The binder covered a mostly helical surface of a phage antirepressor N-terminal domain-containing protein from Enterobacterales. Nonpolar and aromatic side chains lined this surface, with arginines, asparagines and a short polar loop alongside.

Target sequence: MTSLAIANRTINVPFYGNSLFVVEHSGEAYTPMKPIVEGMGLDWKSQFNKLKSRFNTCVVEITMQLPGDNQRRSVVCMALRKLAGWLHTISPNKVRPEIRDNVIRYQEECDDVLYEYWTKGETKRDSKQRKSTATQLIPLRQTAERLITTGLGKIYPDIWKLVHQRFDIEHIHQLEPVQIGEAVEYLNALEGEYLAKETKVAEVRPQFTDEELCSLCWLWNASEYMRERIERVYPALKTLNSDFAGSFYSMAFEYKRTLNIARNLLIRETIDKTPHPSDLRDANWRNVLKRLRE

Starting binder, an 88-residue minibinder: GMTKEEALKEIEEIFKELLEEAKELLKKFKESSNREEIREAVINSLMARIAFMKIVILVLKFDGNGKSAKRFEELFEELMEIYKEVKS

Predicted complex (target, then binder):
């Protein structure tokens, strides 16, 4: 699939002063980032590197024709619901002076307005009563931004949706001032659970879920089982003058090292996994870890 | 050293060993109080054996040793019946 969704709409974003070009991709709203970054007076190369490093799960390249361009090109786009997290990483001192106060104000507000506008049509701002100021919401926005950039966003790709569901709201400005502290505590509790799982990992490394690791262990097991039988059958195939005898020899002995490397990696990545000895949900783990560790 | 007859016997013994392993897997599956929790693991273990036997049978047929393949196909069919029983 070409993954082309050509946007035919724009949205008004208070801090930017211009409408954003929006495209639908995989059921989600995305916006080209280069026009935003350059329109704010920021360096695209620096921001592109940040997007790829901190927001990798929030960006995609979409082939499209931008307004004023007669060519289709691959464009780096960010999920609209994640734009606030990126914006919170921006130093106001580095943006154009004309929009600096707007950027500061927007950093104090949730970008839920943009998400609601796209997903529910035009937001009827008059229909939702504001119960808190942007200044009162600073602690909540700072907490959410920090979680988005520290990896919790990989587990909960829509941190603001968690807050909305917990407090039965559509926008964070509907939180009463006392609820803002409660929302911060709720997010901190989620972070605490995440950090407890992460403290055994000292560095940024790719993380597999337990289910993914279990599947990889079974892949290793099946491969080693087959490799061993290929090795056992090879002498017979050689005796039978099989055209495949050479291929079987190569598979048996060349893959031995490759599978040992994979095994040692999987042993390392599962060293702290202790499946419950009698929990039925852990039976798959118990079986494969026994084979891996033998 | 090894004759063609001896080579075919060695392949047959490997197949018999895989089939006995599959029979033991089926026994453990039938005796388990948590069949649904172990079904995937048992199926995965059977699939490795199925793939190996099928590949060797195809190699033997391709190489012109197809006259000898009937016995191996019989053992493979027994393995497939075990697989079907676990999958059902």
């Amino acid at each position: 699939m070409t993954s082309l969704a050509i946007a035919n709409r724009t949205i008004n974003v208070p801090f930017y002063g211009n409408s954003l070009f929006v495209v639908e991709h995989s059921g989600e709203a995305y916006t080209p980032m280069k026009p935003i970054v350059e329109g704010m007076g920021l360096d695209w190369k620096s921001q592109f590197n940040k997007l790829k490093s901190r927001f990798n799960t929030c960006v995609v390249e979409i082939t499209m024709q931008l307004p004023g361009d007669n060519q289709r090109r691959s464009v780096v786009c960010m999920a609209l619901r994640k734009l606030a997290g990126w914006l919170h990483t921006i130093s106001p001192n580095k943006v154009r002076p004309e929009i600096r106060d707007n950027v500061i104000r927007y950093q104090e507000e949730c970008d839920d307005v943009l998400y609601e506008y796209w997903t529910k049509g035009e937001t009827k701002r008059d229909s939702k009563q504001r119960k808190s100021t942007a200044t009162q919401l600073i602690p909540l926005r700072q907490t959410a931004e920090r979680l988005i950039t520290t990896g919790l966003g990989k587990i909960y790709p829509d941190i603001w949706k968690l807050v909305h569901q917990r407090f039965d709201i559509e926008h964070i400005h509907q939180l009463e001032p006392v609820q803002i502290g409660e929302a911060v505590e709720y997010l901190n509790a989620l972070e605490g659970e995440y950090l407890a799982k992460e403290t055994k990992v000292a560095e940024v490394r790719p993380q597999f879920t337990d289910e993914e690791l279990c599947s990889l262990c079974w892949l290793w097991n099946a491969s080693e089982y087959m490799r061993e039988r290929i090795e056992r059958v090879y002498p017979a195939l050689k005796t039978l003058n099989s055209d495949f005898a050479g291929s079987f020899y190569s598979m048996a002995f060349e893959y031995k090292r490759t599978l040992n490397i994979a095994r040692n990696l999987l042993i390392r990545e599962t060293i702290d996994k202790t499946p419950h000895p009698s929990d039925l949900r852990d039976a798959n783990w118990r079986n494969v870890l026994k084979r891996l560790r033998e | 050293g090894m004759t063609k007859e001896e080579a075919l016997k060695e392949i047959e013994e490997i197949f018999k060993e895989l089939l006995e392993e599959a029979k033991e897997l089926l026994k453990k599956f039938k005796e388990s109080s948590n069949r649904e929790e172990i079904r995937e693991a048992v199926i995965n273990s059977l699939m490795a054996r199925i793939a190996f036997m099928k590949i060797v049978i195809l190699v033997l047929k391709f190489d012109g040793n197809g006259k000898s393949a009937k016995r191996f196909e019989e053992l493979f069919e027994e393995l497939m019946e075990i697989y079907k029983e676990v999958k059902s």

The binder's first two helices lay across the target from Leu240 at one end to Leu280 at the other. All structures and outcomes here came from a prediction model and may not reflect real binding.

## Mutant 1

K28E + N65F ranked better than the starting design. In a binder loop, Asn65 had only grazed target Leu240, whereas Phe65 packed against it, plausibly because a nonpolar ring suits a leucine. Helix 1 position 28 made no lasting contact either way, though its contribution was not tested separately. Both changes were kept.

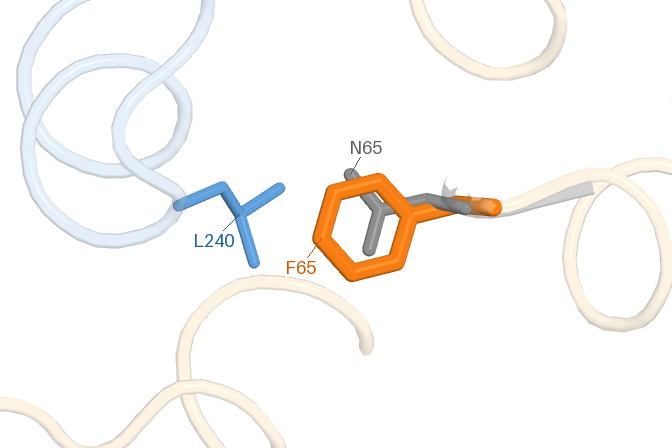
N65F beside target Leu240, with the old side chain gray, the new one orange and target residues blue. Dashes in these pictures mark polar contacts in a single prediction; the text goes by what most predictions agree on, which may be fewer bonds.

## Mutant 2

L18Y + A51R ranked far worse than the best design so far. Helix 1 Leu18 had rested on target Arg229, and helix 2 Ala51 had just reached target Met226. Either larger replacement might have crowded the interface, but no reliable pose emerged to show this.

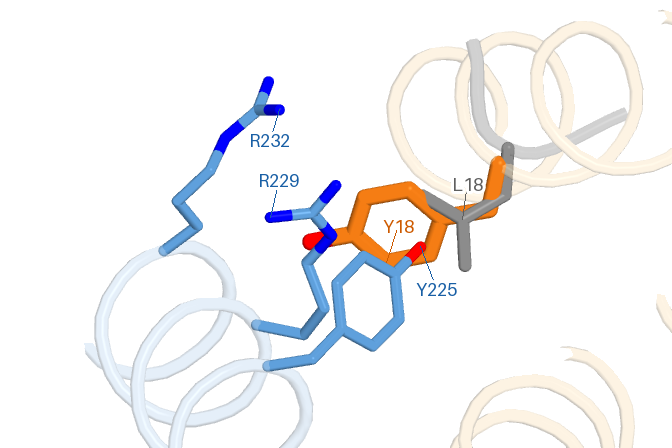
L18Y with target Tyr225, Arg229 and Arg232.

## Mutant 3

L18Y + V59F underperformed badly in silico, again without a trustworthy pose. Helix 2 Val59 had sat against target Leu237, Phe244 and Phe248, where a ring may not fit. Tyr18, shared with the previous mutant, was also a suspect.

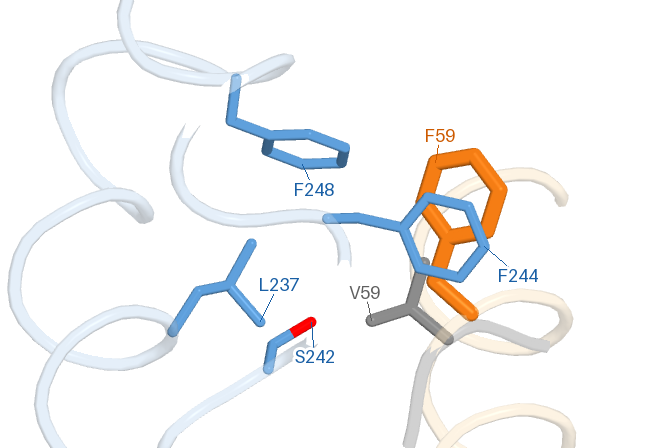
V59F with target Leu237, Ser242, Phe244 and Phe248.

## Mutant 4

With R49E + V59L, the modelled interface deteriorated. Binder Leu59 kept both target phenylalanines but lost Leu237, suggesting a poorer fit than valine. On helix 2, Glu49 preserved the arginine's packing and hydrogen bond with target Tyr225, although binder Glu21 lost its own bond to that tyrosine.

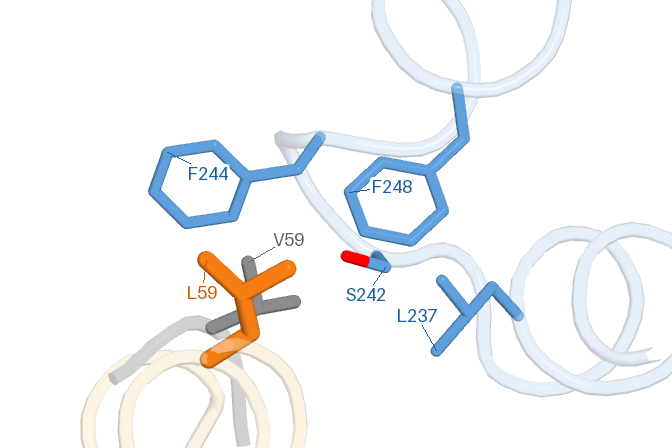
V59L with target Leu237, Ser242, Phe244 and Phe248.

## Mutant 5

E21A + V56M + V59A weakened the modelled interaction. On helix 1, Ala21 gave up the glutamate's hydrogen bond to target Tyr225 and salt bridge to Arg229. Binder Ala59 reached only target Phe244. Nearby, Met56 packed against target Val233, Leu237 and Phe248, far more than valine had, but apparently could not compensate.

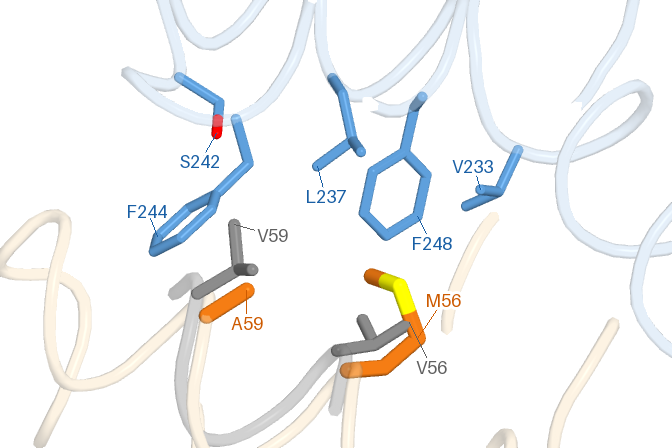
V59A and V56M with target Val233, Leu237, Ser242, Phe244 and Phe248.

## Mutant 6

A7F + R49L was predicted to be severely damaging. Helix 1 Ala7 had nestled against target Ala236, Thr239 and Leu240. Phe7 traded Thr239 for Leu237, while binder Lys4 and Leu8 lost target Leu240 and binder Ile11 lost target Ala236, as though the ring wedged the helix away. Binder Leu49 still touched target Tyr225 but could not hydrogen-bond to it.

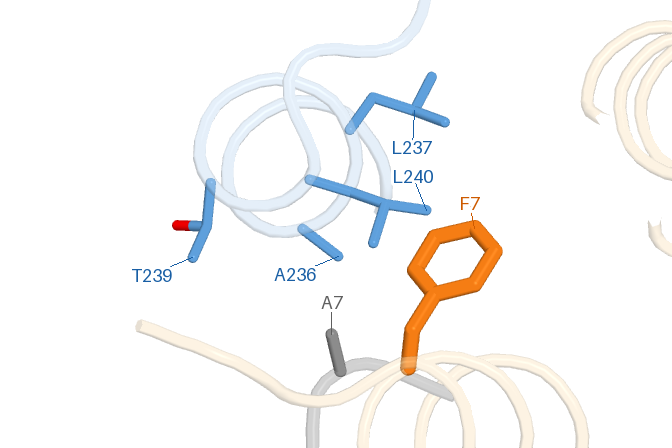
A7F with target Ala236, Leu237, Thr239 and Leu240.

## Mutant 7

K4Q + D63N ranked worse. Helix 1 Gln4 lay against target Leu240 as lysine had. At the end of helix 2, Asn63 kept the hydrogen bond to target Ser242 but lost the one to the Asp243 backbone. Removing the like-charge pairing with Asp243 brought no net benefit, perhaps because a carboxylate accepts hydrogen bonds better than an amide.

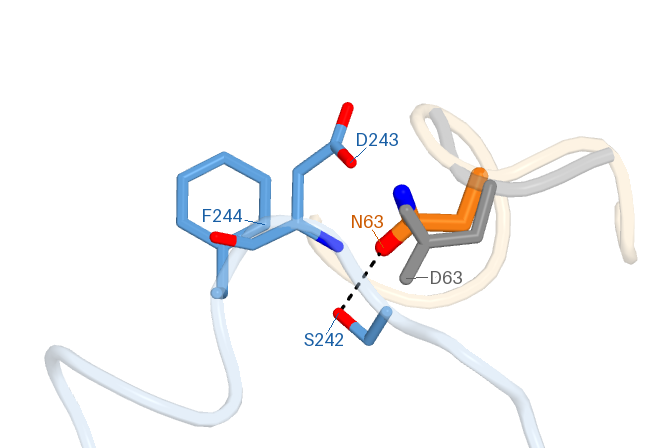
D63N with target Ser242, Asp243 and Phe244.

## Mutant 8

The modelled interface deteriorated sharply with E17K + A41Y + F52L. Helix 1 Lys17 lost the glutamate's salt bridge to target Arg232. Helix 2 Phe52 had covered target Arg229, Ile230 and Val233, but the smaller leucine reached only Arg229. On the same helix, Tyr41 stayed against target Trp218 and hydrogen-bonded to target Arg291, while binder Ser45 lost its bond to that arginine. Any of these could have contributed.

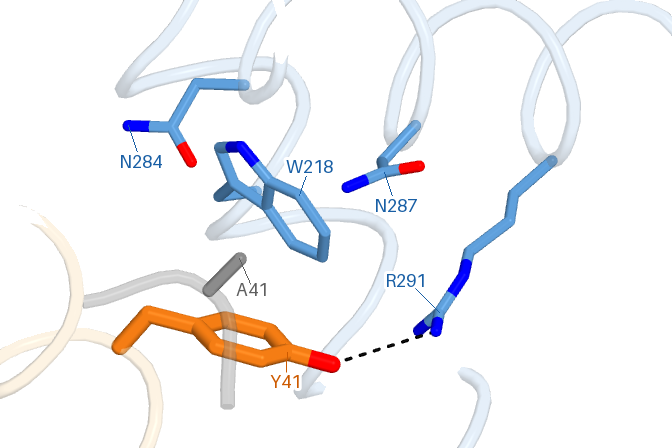
A41Y with target Trp218, Asn284, Asn287 and Arg291.

## Mutant 9

E17R + E37R underperformed in silico. Arg37, early in helix 2, lay against target Leu280 as glutamate had. Binder Arg17, like lysine before it, lost the salt bridge to target Arg232, suggesting that this position suits a negative charge.

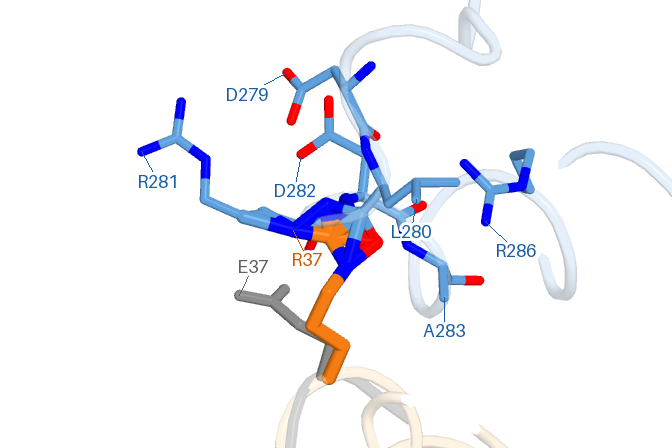
E37R, with the old binder laid onto the new pose, near target Asp279, Leu280, Arg281, Asp282, Ala283 and Arg286.

## Mutant 10

R49L + F65Y was predicted to be tolerated, ranking about level with the best design so far, and was not kept. Binder Leu49 again retained only packing with target Tyr225. Binder Tyr65 stayed on target Leu240 and added a hydrogen bond to its backbone. Unless that bond masked a large penalty, A7F was the likelier cause of mutant 6's decline.

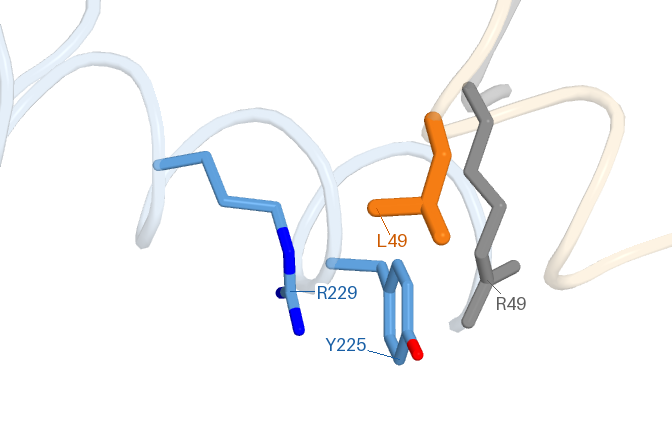
R49L with target Tyr225 and Arg229.

## Mutant 11

A41S + A48P strengthened the modelled interaction. Binder Ala41 had touched target Trp218; Ser41 instead met Asn284 and hydrogen-bonded to Asn287, a small hydroxyl plausibly suiting these amides. Binder Asn44 also gained a bond to target Asn284. Pro48 added target Met226 to the alanine's contacts with Ala222 and Tyr225. Proline can bend a helix and may have adjusted helix 2, but neither change was tested alone. Both were carried forward.

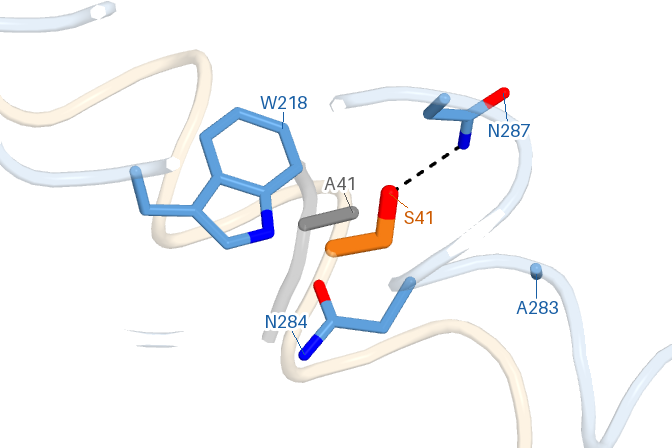
A41S with target Trp218, Ala283, Asn284 and Asn287.

## Mutant 12

F52Y + D63E ranked below the new best design so far. Binder Tyr52 hydrogen-bonded to the backbone of target Arg229 but lost Val233, and binder Val59 lost target Leu237. The hydroxyl may have disturbed this nonpolar packing. Binder Glu63 reproduced the aspartate's contacts, so these revealed no cost from its extra length.

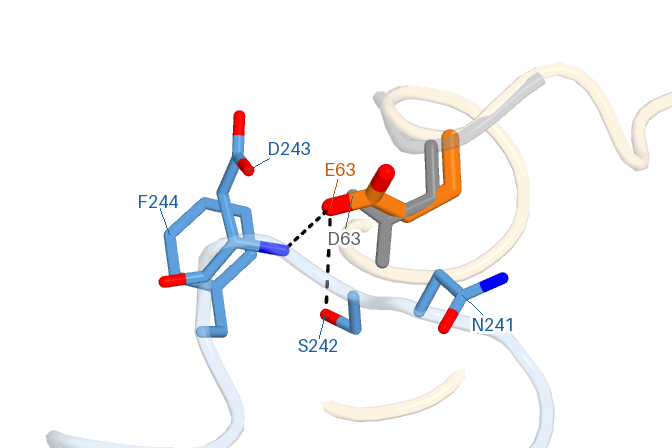
D63E with target Asn241, Ser242, Asp243 and Phe244.

## Mutant 13

For E21D + S41N + D63E, the modelled interaction became much weaker. Binder Asp21, probably too short, lost the salt bridge to target Arg229 and only brushed Tyr225, which binder Leu18 also stopped touching. Binder Asn41 kept the bond to target Asn287 and extended its packing to Ala283. Glu63 again kept its contacts, but appeared in both declines and could not be cleared.

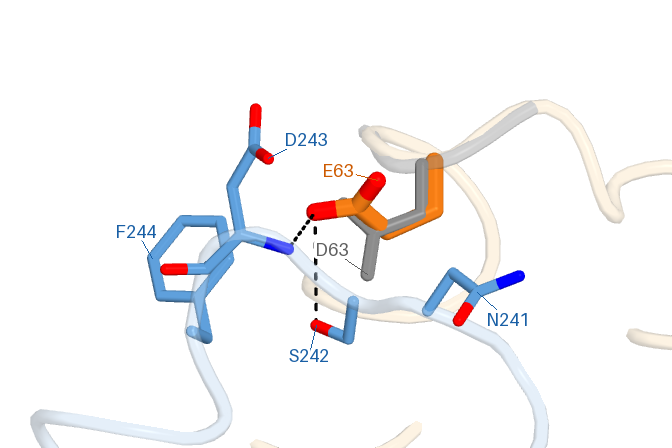
D63E beside the target's Asn241, Ser242, Asp243 and Phe244.

## Mutant 14

E37L + E40K + R49K outperformed the best design so far in silico and was kept. All three helix 2 positions retained their target partners: Leu37 met Leu280 and Arg281, Lys40 met Asn284, and Lys49 packed against and hydrogen-bonded to Tyr225. The contacts therefore did not explain the gain, although leucine may suit Leu280 better than glutamate.

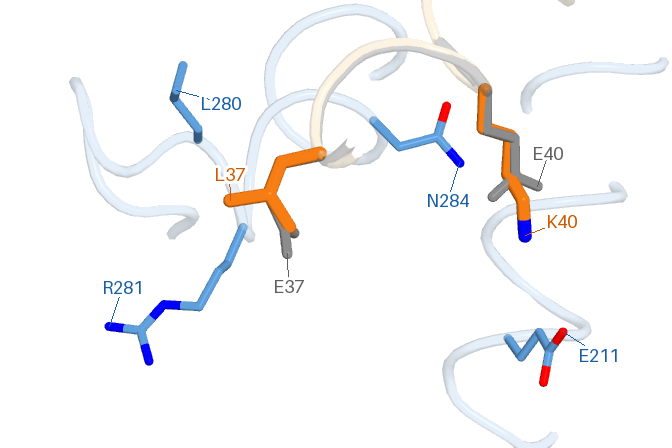
E37L and E40K with target Glu211, Leu280, Arg281 and Asn284.

## What the target wants

Mutant 14 was the best overall, combining K28E + E37L + E40K + S41 and P48 from mutant 11 with R49K + N65F. It ranked far better than the start, with a confidently predicted interface.

Final binder: GMTKEEALKEIEEIFKELLEEAKELLKEFKESSNRELIRKSVINSLMPKIAFMKIVILVLKFDGFGKSAKRFEELFEELMEIYKEVKS

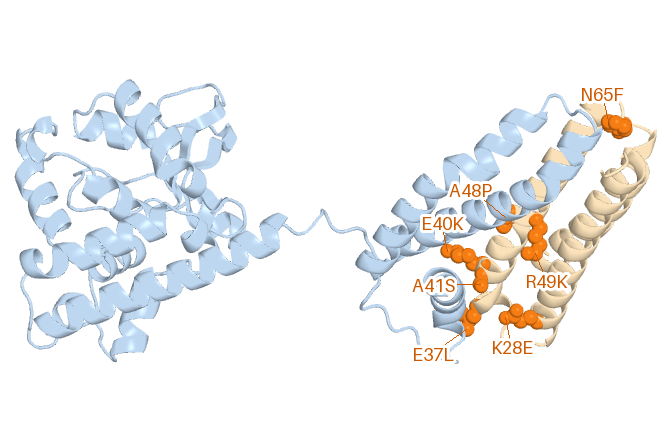
The final complex, with the target pale blue, the binder pale orange and side chains that differ from the start as orange spheres.

The predictions favored closely fitted nonpolar side chains on the binder: small Ala7 against target Ala236 and Leu240, Phe52 over target Ile230 and Val233, and Val59 among target Leu237, Phe244 and Phe248. An aromatic ring at binder position 65 suited target Leu240.

Around these, they favored binder Glu17 and Glu21 opposite target Arg232 and Arg229, binder Asp63 at the target's Ser242–Asp243 loop, and binder Ser41, together with Pro48, for target Asn284, Asn287 and Tyr225. Binder position 49 was more permissive, with lysine in the best design.

Because changes always came in groups, individual assignments remained inferences. The predictions argued against aromatic bulk at binder positions 7, 18, 41 and 59, a positive charge at 17, a shorter side chain at 21, and the replacements tried for Phe52, Val59 and Asp63.